The target is a gamma-glutamylcyclotransferase from a DPANN group archaeon, or possibly one domain of it.

Target sequence: MNYKLIGYGSLISHKKWAQYATHKHHFKQVLVKGYKRIFDIKYHGGDVLNVEKSVGHHFNAVMFTITPEELANLKRRESGYNLELCCVHDFKTGKKIGKGYLFIDYINAIEHHKKARPLKEYFKVCREAAYHISKKFGKEWDKTTYTADNEQIYSWLKNNKSFDSIR

The starting binder was a 74-residue minibinder: FFDGRPARYALPYLYEDPSGRERPSVNFIPDPADAPEVRRRLRERFSGTRFAVPAPIEDVPDDPEALRPLVHEP

In silico complex, binder last:
């Protein structure tokens, strides 16, 4: 049995999984409603991506099919994460298209903190991956992704231009 | 959180989401000895949490609705 996995940055932006994310004929662009994408996992050098439940928010992502073995490997690699099933919509049409599995870190997510900054190298890789899909997808990523003190990346980049690698 | 230790166990649980609905979830942990701290953090995050006994990942179903019977507390 194969599984539908949602990739939103932290799981797919790892160098190894970014290679698999380029298998475009197996990927579907999706929206996940009721969640917020946010840089709220503290890591050495800066924050990395997670999602949190948040009424009225959504984020865009990719959904792809993985094998039971690949899912088992992810579970082992992602100690401390939770796995949940969520409803997904098509990115382009907004039509409900089914369910997908979502890895969420409920236990290491930091509370709001001053001077929250994404880990720069990780931020650029994740954002560039979104823009590589399309300009529209990348712009939606900017509007639906937040720093740990809840500033939208779209606005945040105006005062943090060294993070902006998109021309 | 677990300093790169791979997860070998699953900790299934039920929690109350912000809309008041009971939902099943599972946390992946390296060792049953990690479960007390994980339970504590989940209780800080969510209301109404109820936990199953940790079990090897391969023994826990992936279907969220199949997790509910593993939580035997009334």
């Amino acid at each position: 049995m194969n599984y539908k996995l949602i990739g939103y940055g932290s799981l797919i932006s790892h160098k190894k999984w970014a290679q698999y994310a380029t298998h475009k004929h197996h990927f579907k662009q999706v929206l996940v409603k009721g969640y917020k994408r946010i840089f709220d996992i503290k890591y050495h050098g800066g924050d990395v991506l997670n999602v949190e439940k948040s009424v009225g928010h959504h984020f865009n992502a990719v959904m792809f099919t993985i094998t039971p073995e690949e899912l088992a490997n992810l579970k082992r690699r992602e100690s401390g994460y939770n796995l949940e099933l969520c409803c997904v919509h098509d990115f382009k049409t907004g039509k409900k298209i089914g369910k997908g599995y979502l890895f969420i870190d409920y236990i290491n997510a930091i509370e709001h903190h001053k001077k929250a900054r994404p880990l720069k190298e990780y931020f650029k890789v994740c954002r560039e991956a979104a823009y590589h899909i399309s300009k529209k997808f990348g712009k939606e990523w900017d509007k639906t992704t937040y720093t740990a003190d809840n500033e939208q990346i779209y606005s945040w980049l105006k005062n943090n231009k060294s993070f902006d690698s998109i021309r | 959180f677990f300093d790169g230790r791979p997860a070998r166990y699953a900790l299934p649980y039920l929690y109350e989401d912000p809309s008041g609905r009971e939902r099943p979830s599972v946390n992946f942990i390296p060792d049953p000895a990690d479960a007390p701290e994980v339970r504590r953090r989940l209780r800080e995050r969510f209301s109404g949490t109820r936990f199953a006994v940790p079990a090897p990942i391969e023994d826990v179903p992936d279907d969220p609705e199949a997790l509910r019977p593993l939580v035997h507390e009334p």

The site centred on the target strand from Gly80 to Leu85, flanked by helical Lys75 and Arg76 and by a loop carrying Tyr106, Ile107 and Asn108. The binder's second strand paired with that strand through the backbones of Val26 and Phe28. All structures and binding effects described here were computed, not measured. Each trial was compared with the parent, meaning the best design up to that point.

With F2L+F28G, the complex was predicted to be far more loosely bound. No reliable pose emerged. Binder Phe2 had rested on target Ser79 and Gly80, and Phe28 against target Lys75, Leu83 and Phe103. Glycine removes that ring and favors strands poorly, so it is a plausible culprit, though the two changes were not separated.

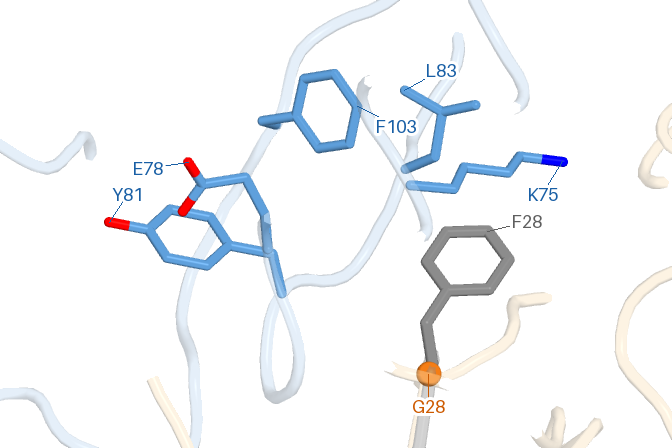
F28G beside target Lys75, Leu83 and Phe103, with the old side chain gray, the new one orange and target residues blue. Each close-up shows one of several predicted models, with close polar atoms joined by dashes; the text counts only contacts that most of the models share.

N27I made the binder much less sticky in the model. Binder Asn27 had hydrogen bonded to target Asn82 and the backbone of Gly80. Isoleucine kept touching both and reached target Ile107, but could form neither bond, and binder Val38 lost its contact with Ile107.

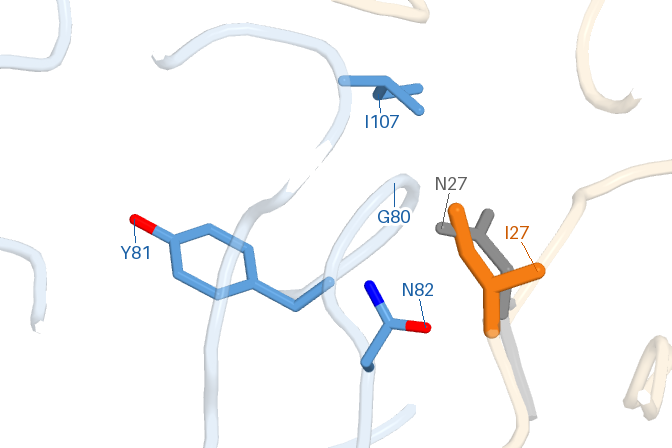
N27I with target Gly80, Asn82 and Ile107.

Against the parent, P64A ranked lower for predicted binding. Pro64, in the binder's second helix, had lain against target Leu85, whereas alanine only grazed target Tyr101. The proline ring probably supplied both nonpolar surface and local rigidity.

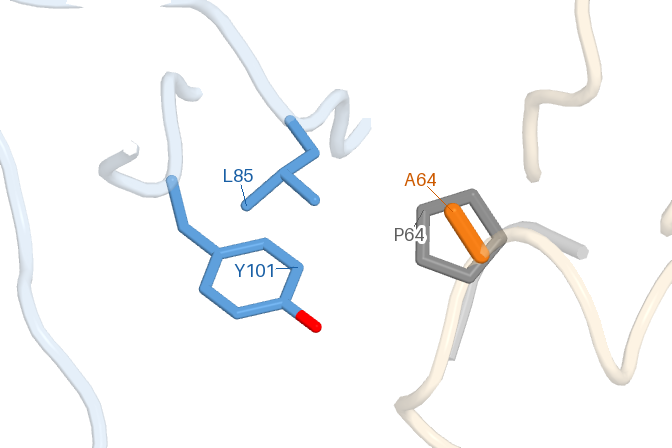
P64A with target Leu85 and Tyr101.

For F28Q+L42I, computed binding strength shrank. Binder Gln28 kept the backbone bonds to target Gly80 and Tyr81 and the contact with Lys75, but lost Leu83 and Phe103, which are poor partners for a polar amide. In the binder's first helix, Ile42 held target Ile107 but let go of Tyr106. New contacts from binder Tyr15 to target Tyr106 and binder Asp17 to target Lys53 did not make up the difference.

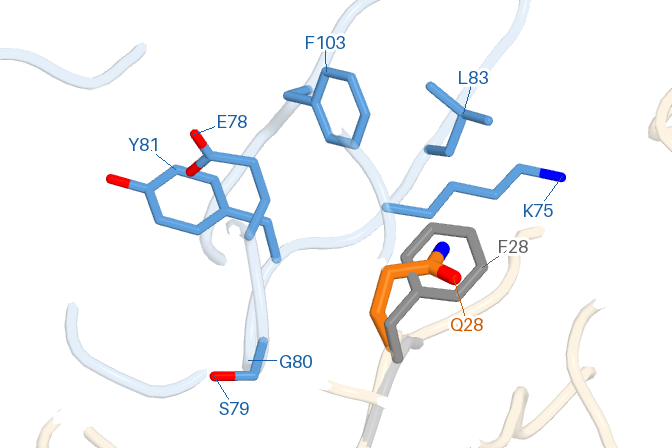
F28Q with target Lys75, Leu83 and Phe103.

F1M+P18D outperformed the parent in the prediction. The contacts do not explain why. Binder Phe1 had sat against target Ile107 and Asn108, which methionine only brushed, and loop position 18 went from grazing target Lys53 to having no consistent partner. Both changes were carried forward.

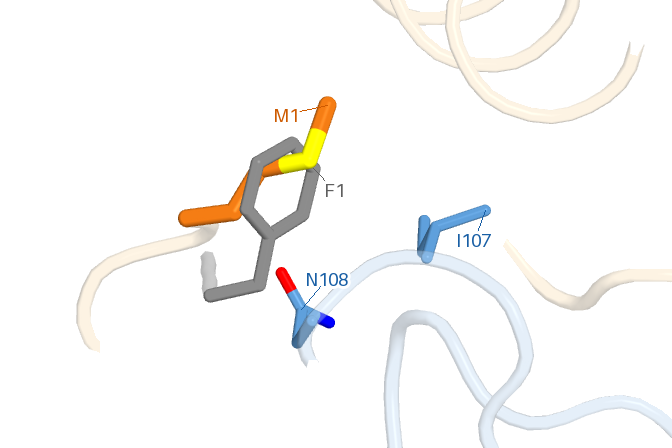
F1M with target Ile107 and Asn108.

Predicted binding improved when N27I was tried on this new parent. As before, binder residue 27 traded its hydrogen bonds for packing against target Gly80, Asn82 and Ile107. A beta-branched, nonpolar side chain suits a strand position facing another isoleucine, but that was equally true in the second trial. The reversal may reflect the changes at binder positions 1 and 18, or variability in the prediction. N27I joined the parent.

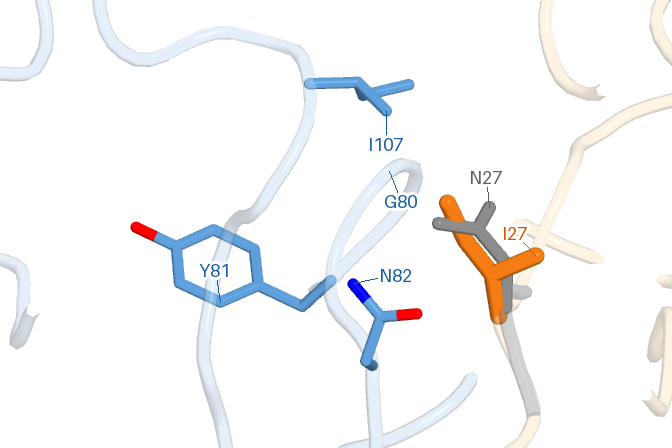
N27I with target Gly80, Tyr81, Asn82 and Ile107.

With R5L+D62F, the modelled complex seemed far more loosely bound. Binder position 5 kept its backbone bond to target Ser79. Binder Asp62, in a loop, had made a salt bridge with target Lys75 and a hydrogen bond with target Tyr3. Phenylalanine touched both and added target Leu71, and binder Met1 gained a backbone bond to target Asn108. Losing the charge pair is the likeliest explanation, although R5L may have contributed.

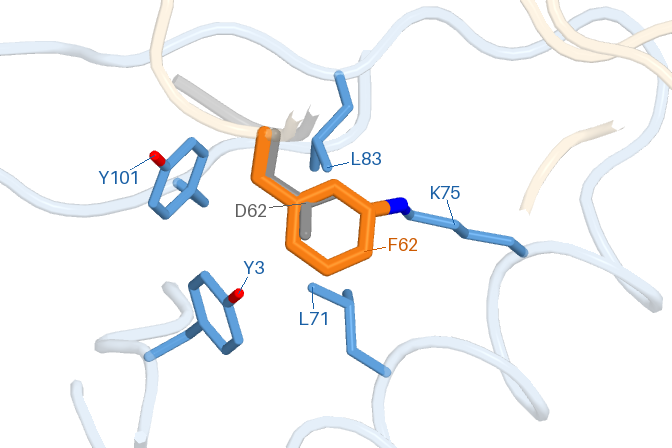
D62F with target Tyr3, Leu71, Lys75 and Tyr101.

Y15G+I57R left the binder much less sticky by prediction. The model could not place it with confidence. Tyr15, in the binder's first strand, had hydrogen bonded to target Lys53, Glu84 and Tyr106, and binder Ile57 had leaned on target Lys75. Glycine deletes that network, while arginine would bring a positive charge near the lysine. Either could have hurt.

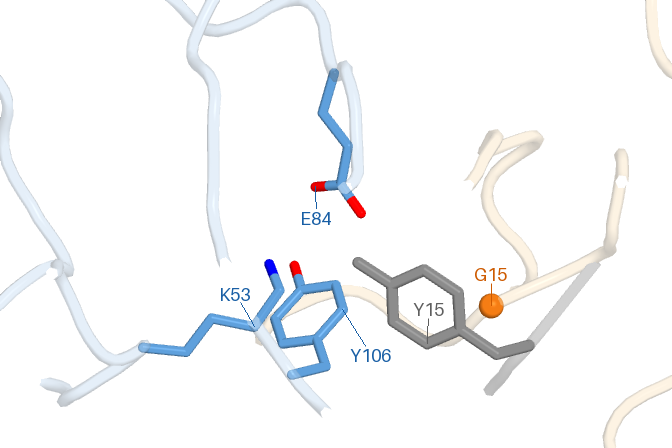
Y15G, laid onto the parent's pose, with target Lys53, Glu84 and Tyr106.

Set against the parent, F2L+L42M ranked far lower for predicted binding. Locally little seemed amiss: binder Leu2 still met target Ser79 and Gly80, and Met42 reached target Tyr106 as well as Ile107. Elsewhere, binder Ala7 lost a backbone bond to target Ser79, and binder Tyr15 lost its packing on target Glu84 and its bond to Tyr106. The pair may have shifted how the binder sat.

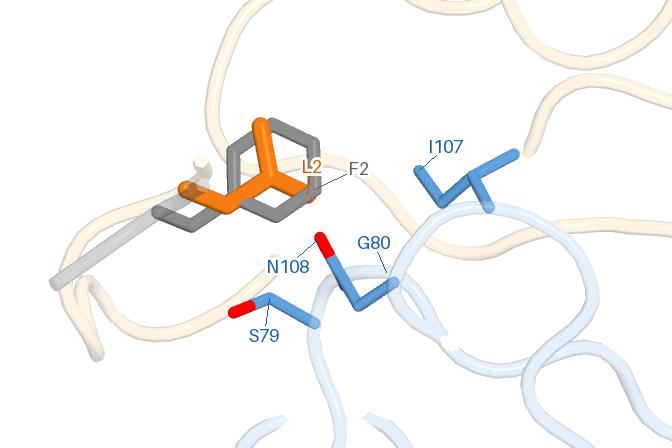
F2L with target Ser79, Gly80, Ile107 and Asn108.

For R41W, the expected strength of binding fell. From the binder's first helix, Arg41 had both lain against target Ile107 and hydrogen bonded to its backbone. Tryptophan kept only the packing, and binder Pro30 lost touch with target Ser79. A long, flexible donor apparently suited this loop better than a rigid ring.

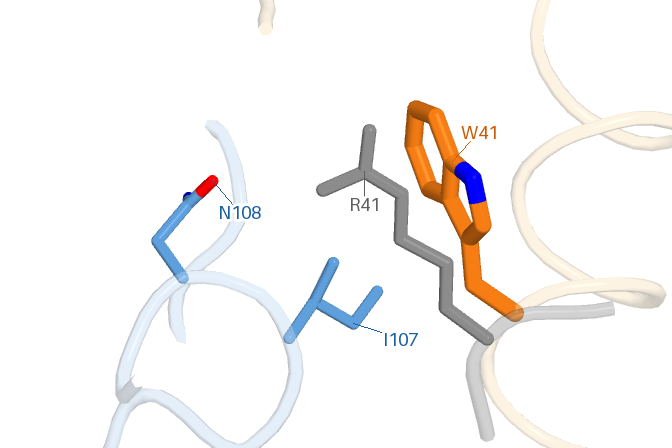
R41W with target Ile107 and Asn108.

A35V roughly matched the parent in the calculation. Neither side chain at this position in the binder's first helix made lasting contact with the target, so little effect would be expected. The change was not kept.

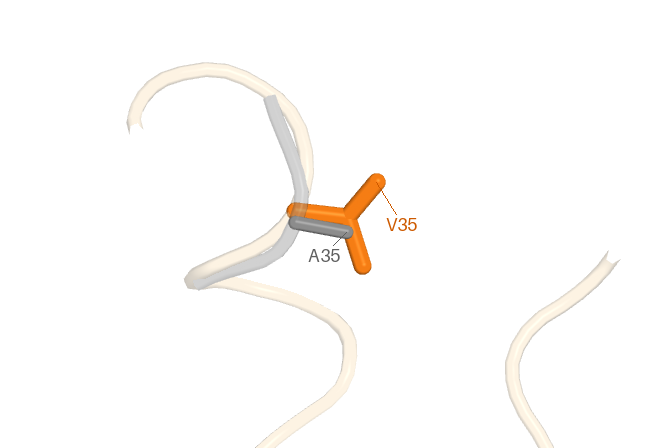
A35V, with no target residue close enough to be drawn.

Predicted binding was reduced after M1F+P64L. Binder Phe1 regained its packing against target Ile107 and Asn108, and Leu64 spread across target Glu84, Leu85 and Tyr101, but binder Tyr15 lost its bond to target Tyr106. The result fits a preference for proline's shape at 64, though it could also come from undoing F1M.

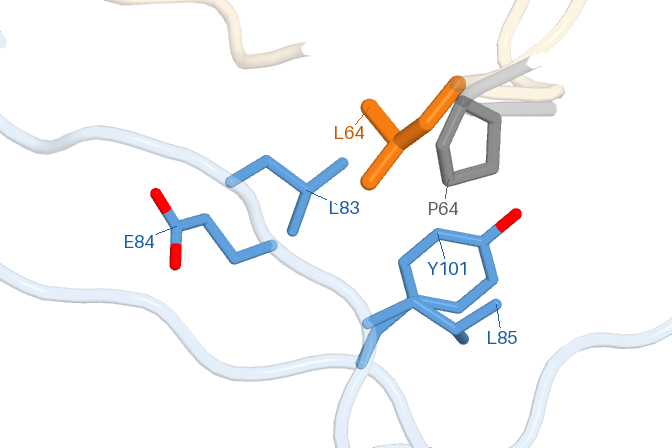
P64L with target Glu84, Leu85 and Tyr101.

With F2W, the computed complex seemed about as tightly bound. Binder Trp2 stayed on target Ser79, added backbone hydrogen bonding to it and exchanged Gly80 for Ile107, while binder Ala7 lost its own bond to Ser79. Gains and losses perhaps cancelled, and the parent kept Phe2.

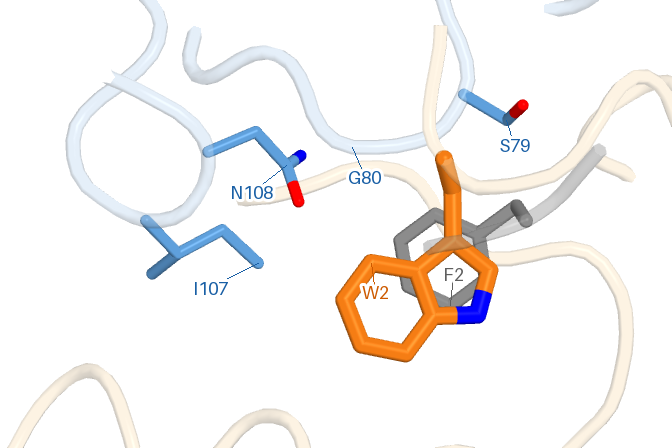
F2W with target Ser79, Gly80 and Ile107.

R5H+R23Y made the binder no more or less sticky in the model. Binder His5 kept the backbone bond to target Ser79. Arg23, in the binder's second strand, had formed a salt bridge with target Glu84 while sitting near the like charge of Lys53. Tyrosine packed against both and kept the bond to the target Leu85 backbone, plausibly removing an attraction and a repulsion together. Binder Tyr15 traded its bond to target Lys53 for packing on Tyr106, and binder Asp18 reached target Ser54 and Val55. Neither change was kept.

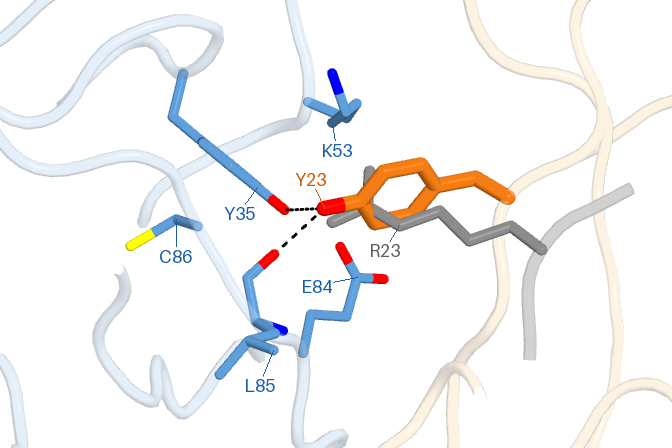
R23Y with target Lys53, Glu84 and Leu85.

G4D ranked about equally with the parent for predicted binding. Binder Gly4, in the N-terminal loop, had no consistent partner, and aspartate merely skimmed target Tyr43. This peripheral change was also left behind.

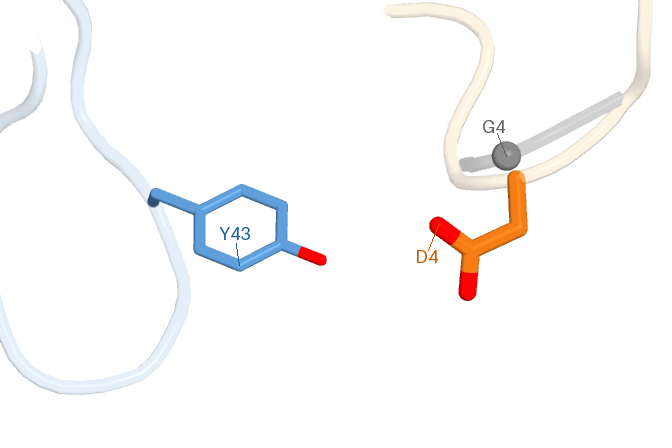
G4D with target Tyr43.

For A7D+P64K, modelled binding strength dropped sharply. No dependable pose was found. Binder Ala7 had nestled against target Arg76 and Ser79, with backbone bonds to both, and a larger, charged residue may not fit there. Lysine also replaced the binder proline that had covered target Leu85, so the blame cannot be assigned to one change.

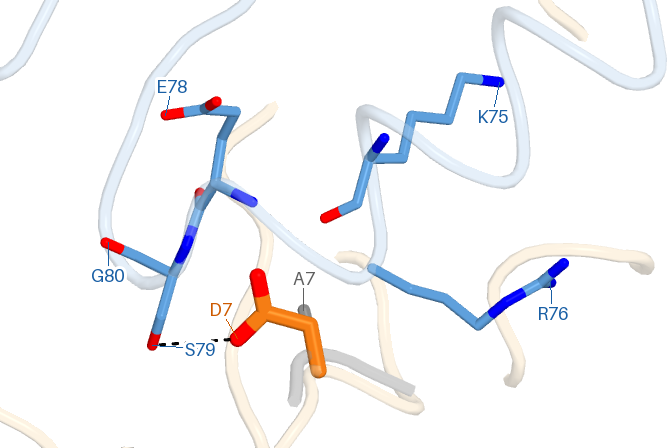
A7D with target Lys75, Arg76 and Ser79.

I27A fell far short of the parent in the prediction. Binder Ile27 had packed against target Gly80, Asn82 and Ile107, but alanine made only glancing contact with Tyr81, Asn82 and Ile107. Binder Tyr15 also lost its bond to target Tyr106. Alanine offers neither isoleucine's bulk nor asparagine's hydrogen bonds, and probably left a gap.

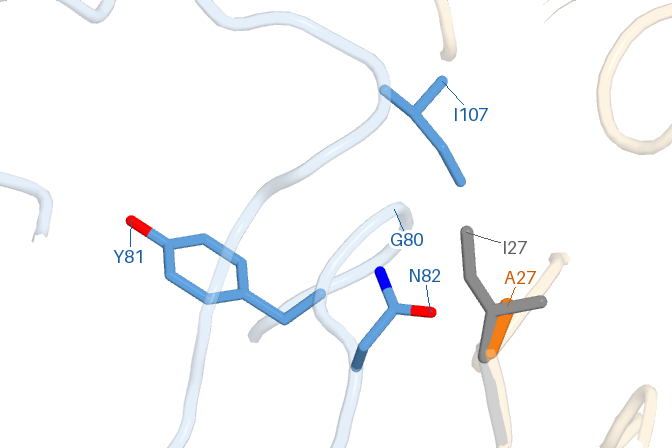
I27A with target Gly80, Tyr81, Asn82 and Ile107.

The best design overall was F1M+P18D+N27I, predicted to bind better than the start and modelled with a confident interface.

Final sequence: MFDGRPARYALPYLYEDDSGRERPSVIFIPDPADAPEVRRRLRERFSGTRFAVPAPIEDVPDDPEALRPLVHEP

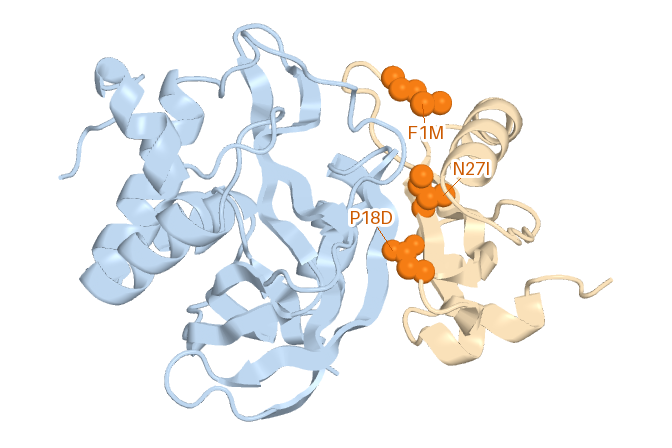
The final complex, with the target pale blue, the binder pale orange and the side chains that differ from the start as orange spheres.

For this target, the predictions favor a binder strand paired with target Gly80 to Leu83. On it, they favor an aromatic ring at binder 28 against target Lys75, Leu83 and Phe103, and enough side chain at 27 to engage target Gly80 and Asn82. Isoleucine served there only alongside Met1 and Asp18. Single changes also support binder Arg41 as a donor to the target Ile107 backbone, and binder Pro64 against target Leu85.

Less certainly, since the evidence came from paired changes, they favor binder Tyr15 among target Lys53, Glu84 and Tyr106, an acid at binder 62 facing target Lys75, a small residue at 7, an aromatic at 2, and keeping Leu42 and Ile57. Binder positions 4, 5, 23 and 35 each tolerated a substitution. The predictions argue against cutting interface side chains down to glycine or alanine, and against giving up the polar bonds at binder 41 or 62 for aromatic bulk. Touching more of the target did not reliably improve predicted binding.